Designing a minibinder against epidermin decarboxylase

The site on this Bacillota enzyme poses a problem of mixed chemistry. Leucine, valine and phenylalanine side chains lie among charged and polar groups, on helices and the loops beside them. A binder has to cover the nonpolar surface while leaving the polar groups a partner or access to water.

Target sequence: MYGKLLICATASINVININHYIVELKQHFDEVNILFSPSSKNFINTDVLKLFCDNLYDEIKDPLLNHINIVENHEYILVLPASANTINKIANGICDNLLTTVCLTGYQKLFIFPNMNIRMWGNPFLQKNIDLLKNNDVKVYSPDMNKSFEISSGRYKNNITMPNIENVLNFVLNNEKRPLD

Starting binder, 70 residues: SVISWVLKRIKKLLKNSKDDSGDKEKNRKIVAQALEDLKDDDDDDDDVLEFFKKVAESDDGDDDDLLELV

Co-folded model of the target and the binder:
């Protein structure tokens, strides 16, 4: 069993499937805890989620939560899914909520899994921020692309999809960073 | 197993339900969704399928039948 893992989930419709990731990750890690961005809570029933994760961090319900204690309690911090907004904030040192503050504080433990519309992925300012993160040893997963149905256009388009669970696990374990001395 | 761990938490949730409030119905909805999520991840867990079947067939919300499965 590996140590304790934190999932920082940001706004994406794909967060509704997070329990499947938790079940698989719990087979390999001592604890799987979760922290949602404020806007991502709109996509998930936290009462159901509490049955699957070891701890759920909610800064609105528990204002005594401390980002330093959260970072120290985890060996792995996954941003899954990572929105363009969150990636840009992390790359620029913005810590405007508990999630971004945890990511700032624990940057050496970060594994970022981008998930967004393909047009947003192609944005040059986002790509510059991703390069900046990679150049500073933050692990950023190269997203998978598949055809998905786009309701607005009525056709299939290549889009960025959530990484399969096996790829998440392999990325974390193959790119594991040593703890600080 | 992780499935067994989740089922134990479901049992605890059902035991802590209050009789005279909406908590019992709310908790049964939570359990139904959790079992659906577990069913998708585990092909060989007959206990999960039996528990799900009991939840789907209960017409009075009696949690004692559900607790016997865990």
């Amino acid at each position: 069993m590996y140590g304790k893992l934190l999932i920082c989930a940001t706004a994406s419709i794909n967060v509704i499937n997070i329990n499947h990731y938790i079940v698989e990750l719990k087979q390999h890690f001592d604890e799987v805890n979760i922290l949602f961005s404020p806007s991502s809570k709109n996509f998930i029933n936290t009462d159901v989620l509490k049955l699957f994760c070891d701890n759920l961090y909610d800064e609105i319900k528990d204002p005594l939560l401390n980002h330093i204690n959260i970072v120290e309690n985890h060996e792995y911090i996954l941003v899954l899914p990572a929105s363009a907004n969150t990636i840009n904030k992390i790359a620029n040192g913005i810590c405007d909520n508990l999630l971004t503050t945890v990511c700032l504080t624990g940057y050496q433990k970060l594994f970022i899994f981008p998930n967004m519309n393909i047009r947003m992925w192609g944005n040059p300012f986002l790509q510059k921020n991703i390069d900046l993160l990679k150049n500073n040893d933050v692990k950023v997963y190269s997203p998978d692309m598949n055809k998905s149905f786009e309701i607005s256009s009525g056709r299939y388009k290549n889009n960025i999809t959530m990484p399969n669970i096996e790829n998440v696990l392999n990325f974390v374990l193959n790119n594991e960073k040593r703890p600080l001395d | 197993s992780v499935i067994s761990w989740v089922l134990k938490r479901i049992k605890k949730l059902l035991k802590n339900s209050k009789d005279d409030s909406g908590d019992k119905e709310k908790n049964r909805k939570i359990v139904a969704q959790a079992l659906e999520d577990l069913k998708d991840d585990d092909d060989d867990d007959d206990d999960v399928l039996e528990f799900f079947k009991k939840v789907a067939e209960s017409d009075d919300g009696d949690d004692d039948d559900l607790l016997e499965l865990v």

Every structure here is a prediction, and every binding outcome is inferred from those structures without any measurement.

The starting binder presents two helices. From the first, Val2, Trp5, Val6, Arg9 and Leu13 lie along target Val23, Lys26, Gln27 and the stretch from Lys50 to Asp54. The second reaches target Asn19, His20, Asp47, Val48 and Phe52. Each step makes several substitutions in the incumbent, the best binder so far, so the outcome belongs to the whole set.

Step 1. Given W5Y, V6M, I30L and D37Q, predicted binding drops sharply. In the starting design, binder Trp5, Val6 and Asp37 all touch target Phe52, Asp37 also hydrogen-bonds to target Asn19, and Ile30 rests on target Asp47 and Val48. Reshaping so much of this surface may spoil the fit, but the variant has no reliable placement from which to judge. The starting design remains the incumbent.

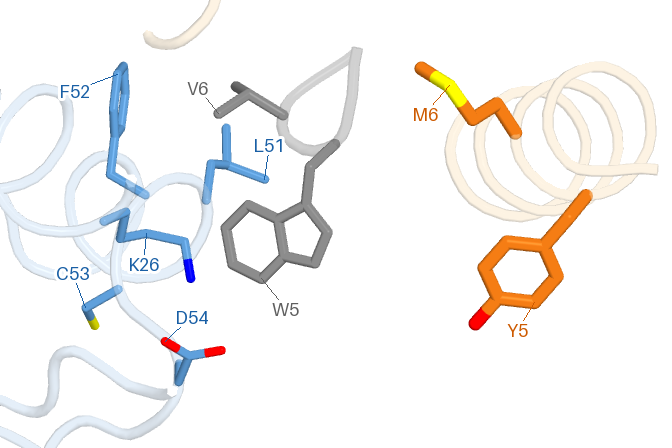
W5Y and V6M laid onto the earlier pose near target Lys26 and Phe52, with old side chains gray, new ones orange and target residues blue. The close-ups each come from a single predicted structure, whose polar contacts are dashed; the text counts only contacts that most of the models share.

Step 2. Under V2I and L38Y, the interface is predicted to become much weaker. Binder Val2 sits against target Val23, Lys26 and Gln27, and binder Leu38 against target Phe52. Both replacements are larger and may crowd their neighbors, although the model cannot settle on a complex. Neither is kept.

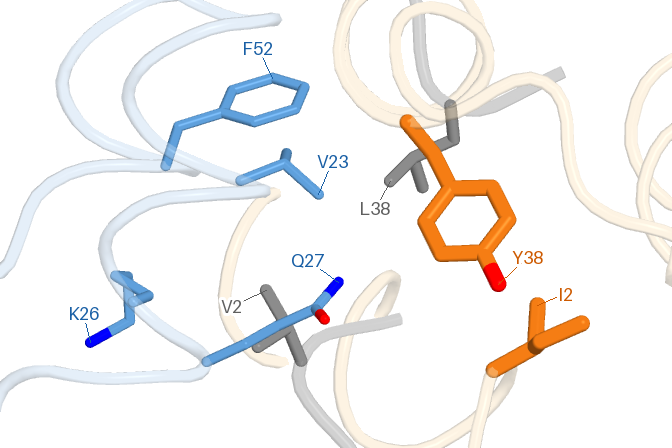
V2I and L38Y laid onto the earlier pose, with target Val23, Lys26, Gln27 and Phe52.

Step 3. W5F, Q33E and D37V yield a binder expected to grip the target more firmly than the incumbent. Binder Phe5 keeps the tryptophan's contacts with target Lys26, Phe52 and Asp54 and adds Cys53, while Glu33 stays on target Val48. Val37 gives up the hydrogen bond to target Asn19 but nestles against Asn19, His20 and Phe52, plausibly sparing the cost of burying a charge beside an aromatic ring. Elsewhere, binder Val6 reaches target Leu51, Arg9 gains a bond to the target Asp54 backbone, and Val2 leaves target Gln27. All three substitutions carry forward.

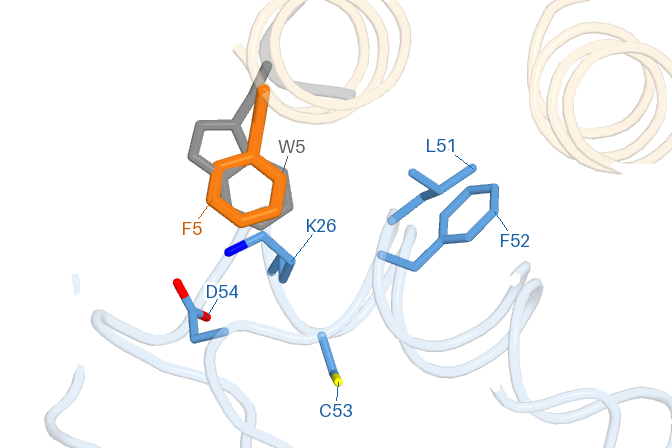
W5F beside target Lys26 and Leu51 through Asp54.

Step 4. With F5I, R9K, I30H and A34I, computed binding falls steeply and no dependable pose remains. In the incumbent, binder Arg9 hydrogen-bonds to the backbone of target Lys50, Cys53 and Asp54, an arrangement that lysine's single amino group may not reproduce. The set also removes the ring at binder position 5, puts a polar group where Ile30 meets target Val48, and adds bulk where Ala34 meets target Phe52. The incumbent stands.

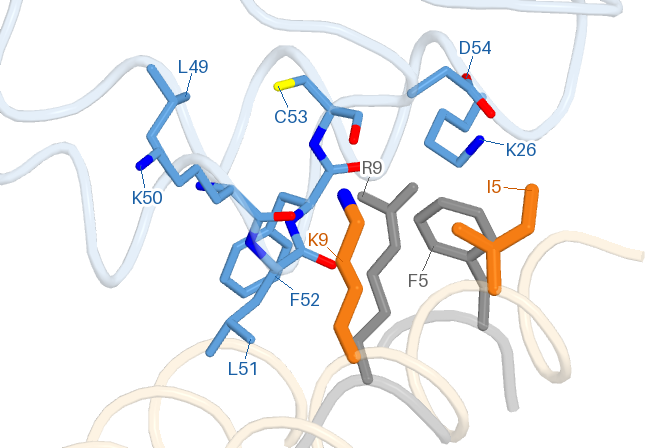
F5I and R9K laid onto the earlier pose, with target Lys26 and Leu49 through Asp54.

Step 5. Under K39Y, D41V, D43P and G61S, the modelled interface becomes stronger. Only binder position 41 touches the target steadily. Its aspartate bonds to target His20 and lies on Val23; valine keeps just the Val23 contact, which suits a nonpolar side chain. Binder Asp40 now bonds to His20 instead, while Phe5 slips off target Phe52 and Ile10 off target Leu51. Tyr39, Pro43 and Ser61 could act through the binder's own fold, so Val41 cannot take sole credit. This variant becomes the incumbent.

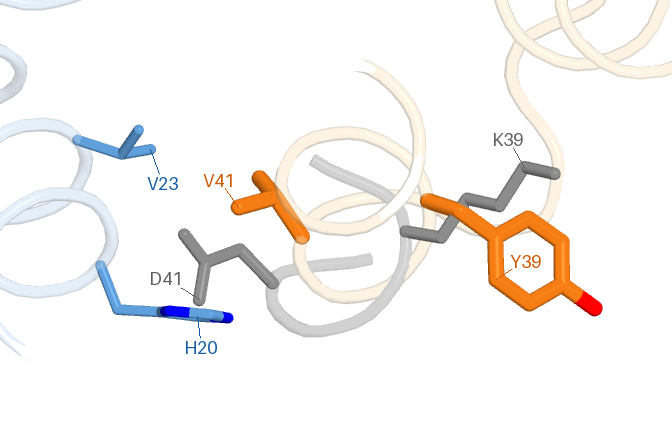
D41V and K39Y, with target His20 and Val23.

Step 6. V2L, V6A, V37A and V41A give a binder predicted to hold the target far less firmly, with no trustworthy docked arrangement. In the incumbent, these valines together cover target Asn19, His20, Val23, Lys26, Leu51 and Phe52. Trimming three to alanine probably leaves gaps that a longer side chain at binder position 2 cannot fill. The valines stay.

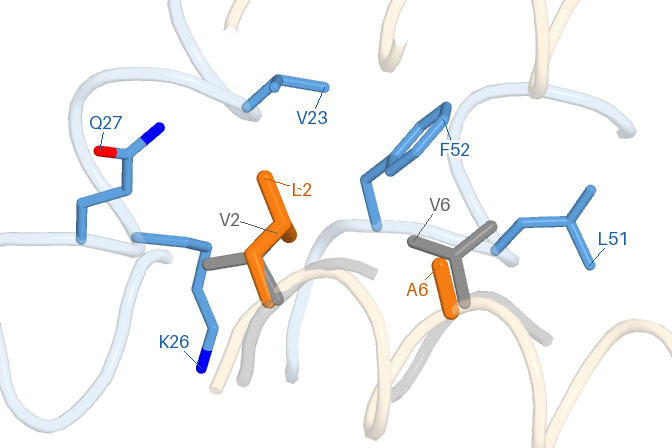
V2L and V6A, with target Val23, Lys26, Gln27, Leu51 and Phe52.

Step 7. Given F5Y, V6M, R9K and D40H, predicted binding drops. Binder Tyr5 has no steady contact, whereas phenylalanine lies on target Lys26, Cys53 and Asp54. Met6 leaves target Leu51 and extends to Val23 and Lys26, keeping Phe52. Lys9 bonds to the target Leu51 backbone in place of arginine's network, and His40 touches target His20 without a hydrogen bond. Binder Val2 also loses target Val23. New contacts from binder Leu13, Leu38 and Val41 apparently fail to compensate, and the set is discarded.

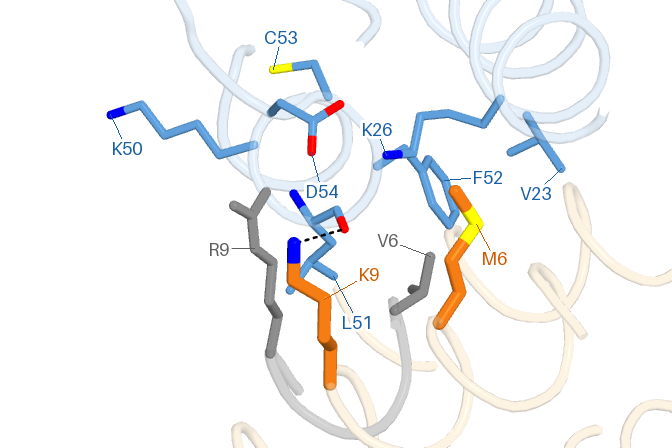
R9K and V6M, with target Val23, Lys26 and Lys50 through Asp54.

Step 8. Under R9H, K26L and V37L, the interface is expected to become far weaker, and the binder's position is uncertain. Histidine is probably too short to reach the target backbone groups that binder Arg9 engages. Leucine cannot form binder Lys26's salt bridge with target Asp47, and at binder position 37 it may be too large for the space beside target Phe52. The incumbent is unchanged.

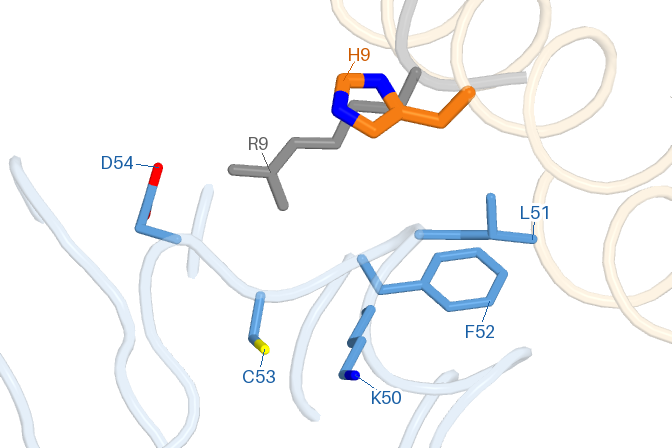
R9H beside target Lys50 through Asp54.

Step 9. V6M, A34S, D40N and V41K yield a much looser predicted grip and no convincing complex. Serine brings a hydroxyl to where binder Ala34 meets target Phe52, and lysine brings a charge to where binder Val41 meets target Val23. Either could be costly to bury. The set also lengthens binder Val6 and neutralizes Asp40, the partner of target His20. None of it is kept.

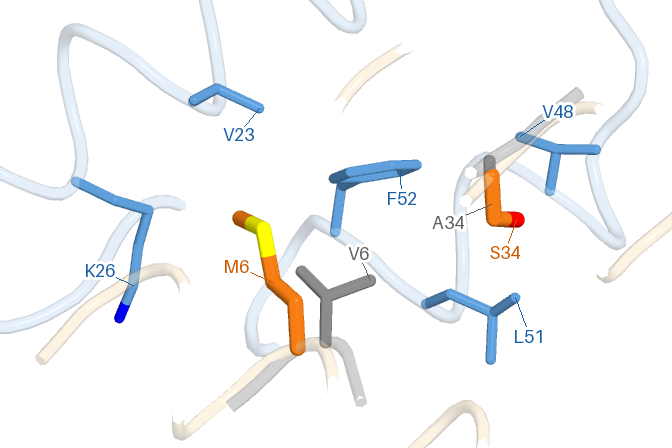
V6M and A34S, with target Val23, Lys26, Val48, Leu51 and Phe52.

Step 10. With F5L, R9M, K26G and A34E, modelled binding drops by a wide margin, leaving no clear pose. Methionine cannot donate binder Arg9's side-chain hydrogen bonds, and glycine removes the salt bridge to target Asp47 while probably loosening the helix. Binder Glu34 would place a charge against target Phe52, and Leu5 lacks the flat ring that rests on target Lys26. The incumbent holds.

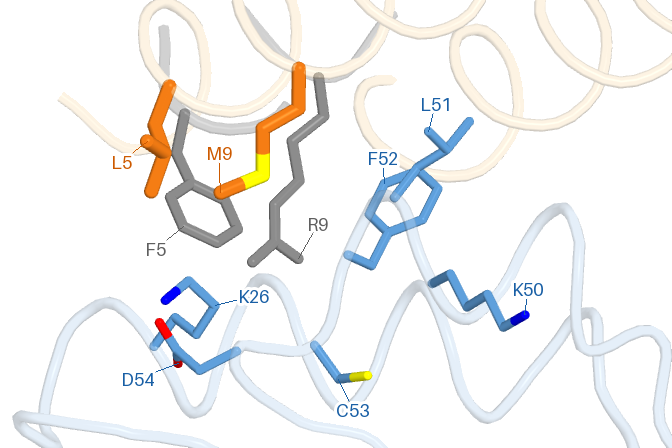
R9M and F5L laid onto the earlier pose, with target Lys26 and Lys50 through Asp54.

Step 11. Under V6I, I10K, E33K and V41I, the computed interface weakens greatly and cannot be placed with confidence. The isoleucines enlarge binder side chains that already meet target Leu51, Phe52 and Val23. Lys33 reverses a charge beside target Val48. Binder Ile10 only grazes target Leu51, so lysine there may instead disturb the binder's own core. The set is dropped.

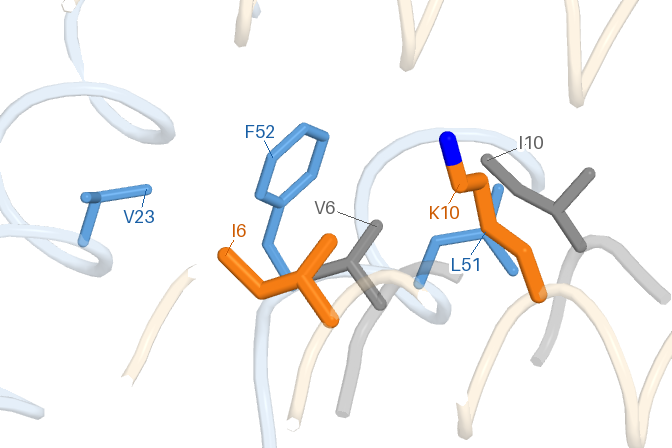
V6I and I10K, with target Val23, Leu51 and Phe52.

Step 12. V6A and D40G yield a binder expected to grip less firmly than the incumbent. Binder Ala6 still touches target Phe52 but no longer Leu51, and Gly40 loses the hydrogen bond to target His20. Binder Phe5 regains target Phe52 and Ile10 regains Leu51, which apparently does not offset the loss of side-chain reach. Val6 and Asp40 are retained.

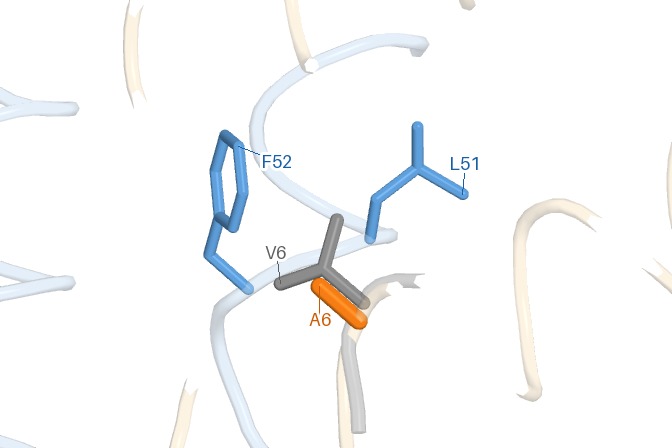
V6A beside target Leu51 and Phe52.

Step 13. Given N27A and D65P, predicted binding rises. Neither binder position touches the target steadily, before or after. The new contact is a hydrogen bond from binder Glu33 to target Asn45. Alanine favors helices and may steady the one carrying Glu33, but the contacts do not show how either substitution acts. Both join the incumbent.

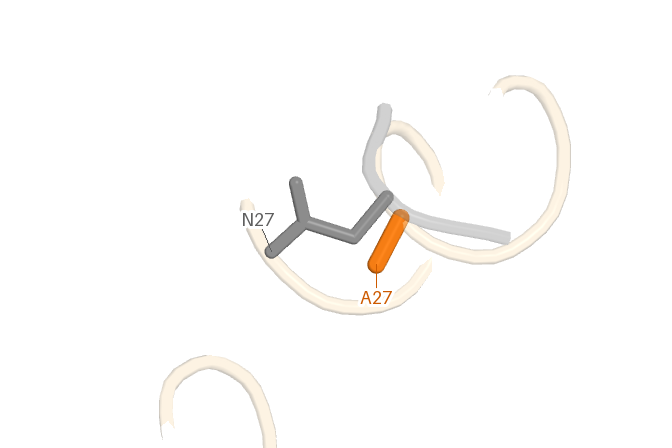
N27A, with no target residue close enough to be drawn.

Step 14. Under F5Y, V6L and I30L, the predicted interface becomes much weaker, with no credible pose. These changes look conservative, but tyrosine adds a hydroxyl where binder Phe5 meets target Lys26 and Asp54. The leucines move the side-chain branch outward where binder Val6 meets target Leu51 and Phe52, and Ile30 meets target Asp47 and Val48. Shape may matter here as much as hydrophobicity. The incumbent stays.

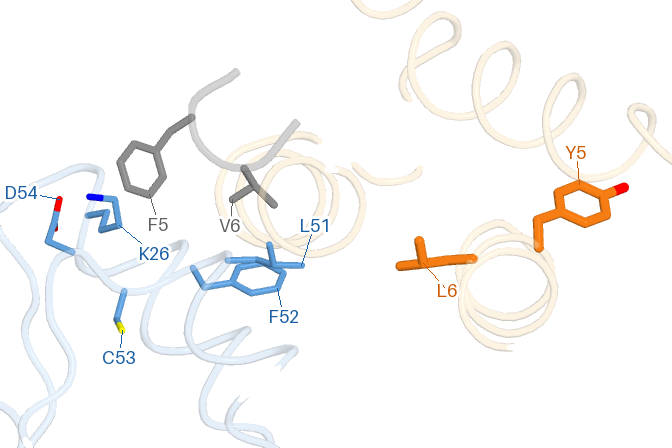
F5Y and V6L laid onto the earlier pose, with target Lys26 and Leu51 through Asp54.

Step 15. F5Y, I30Y and E33L produce a binder modelled to grip far less firmly, and its placement is unresolved. Leucine cannot keep binder Glu33's hydrogen bond to target Asn45, and a ring at binder position 30 may crowd target Asp47 and Val48. Tyr5 again appears in a losing set, though never alone. Nothing carries forward.

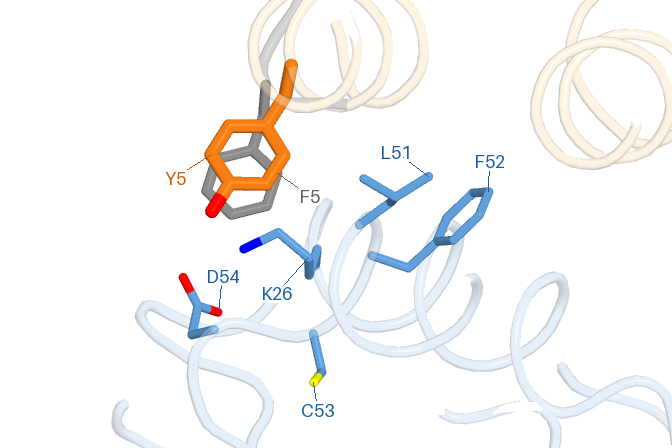
F5Y laid onto the earlier pose, with target Lys26 and Leu51 through Asp54.

Step 16. With E33Q, A34P and L38Y, expected binding falls heavily and no stable placement emerges. Proline at binder position 34 is likely to distort the helix just where it meets target Phe52, and Tyr38 adds bulk against the same ring. Gln33 could in principle still bond to target Asn45. The incumbent is retained.

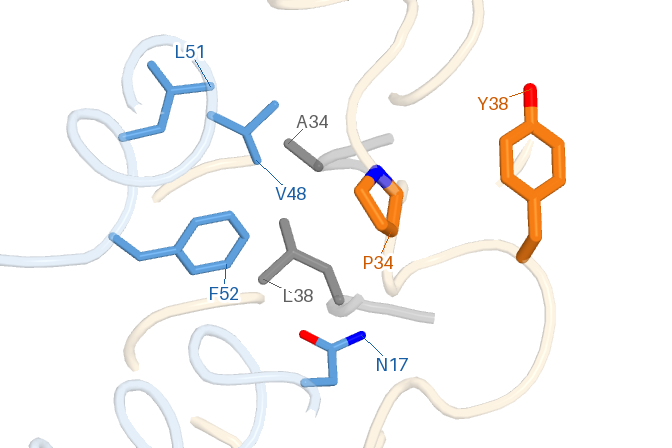
L38Y and A34P laid onto the earlier pose, with target Asn17, Val48, Leu51 and Phe52.

Step 17. Under V2T, R9M, I30L and D40G, the interface is computed to become far weaker, with the pose in doubt. The set removes the groups through which binder Arg9 bonds to the backbone of target Lys50 and Cys53, and Asp40 to target His20. It also adds a hydroxyl beside target Val23 and reshapes the contact with target Val48. Any of these could contribute, and all are discarded.

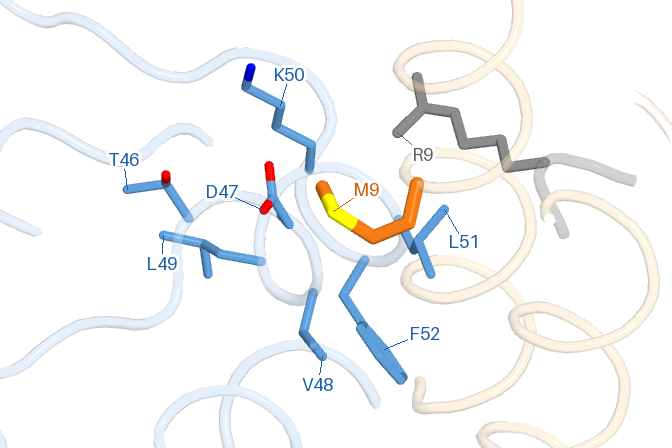
R9M laid onto the earlier pose, with target Thr46 through Phe52.

Step 18. R9S, E33M and D40S yield a weaker predicted grip than the incumbent's. Binder Ser9 touches target Leu51 and bonds to its backbone, but the bonds to target Lys50 and Cys53 are gone. Met33 keeps target Val48 and loses Asn45, while Ser40 preserves the bond to target His20. Extra packing by binder Phe5 and Leu13 seems not to replace the lost polar contacts, so the incumbent stands.

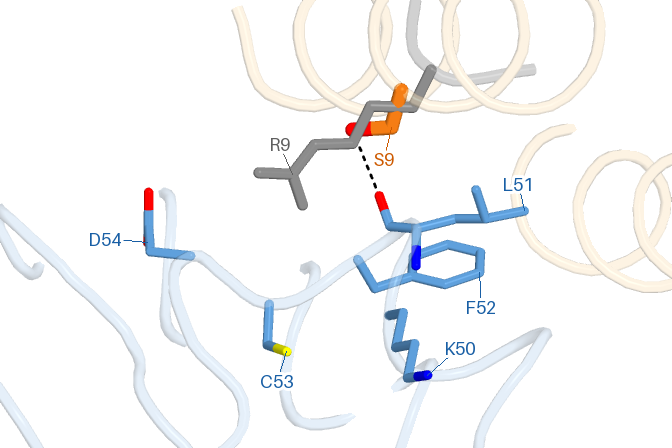
R9S beside target Lys50 through Asp54.

The best design is the incumbent from step 13, which carries W5F, N27A, Q33E, D37V, K39Y, D41V, D43P, G61S and D65P. It is predicted to bind far better than the start, and its modelled interface is confident.

Final binder: SVISFVLKRIKKLLKNSKDDSGDKEKARKIVAEALEVLYDVDPDDDDVLEFFKKVAESDDSDDDPLLELV

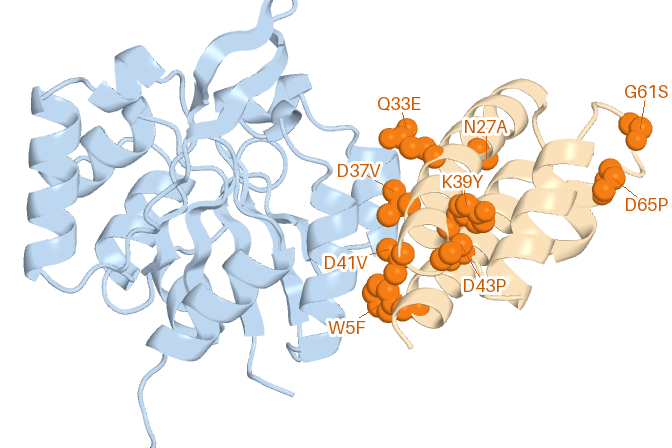
The final complex, with the target pale blue, the binder pale orange and side chains that differ from the start as orange spheres.

The predictions favor a closely fitted nonpolar surface around target Leu51 and Phe52, supplied by binder Val6, Ala34, Val37 and Leu38. Valines at binder positions 2 and 41 cover target Val23, Ile30 rests on target Asp47 and Val48, and Phe5 lies on target Lys26 and Asp54.

Around that surface, they favor specific polar partners: binder Arg9 for the backbone of target Lys50 and Cys53, binder Lys26 for target Asp47, binder Glu33 for target Asn45, and binder Asp40 for target His20. Substitutions away from the interface can also improve predicted binding.

They disfavor sets that replace Arg9, put tyrosine or an aliphatic side chain at binder position 5, resize the interface valines, alter Ile30 or Ala34, or bring new charges against target Phe52 or Val23. Because no substitution is tested alone, these preferences are best supported where they recur across different sets, as at binder positions 5, 6, 9, 30 and 34.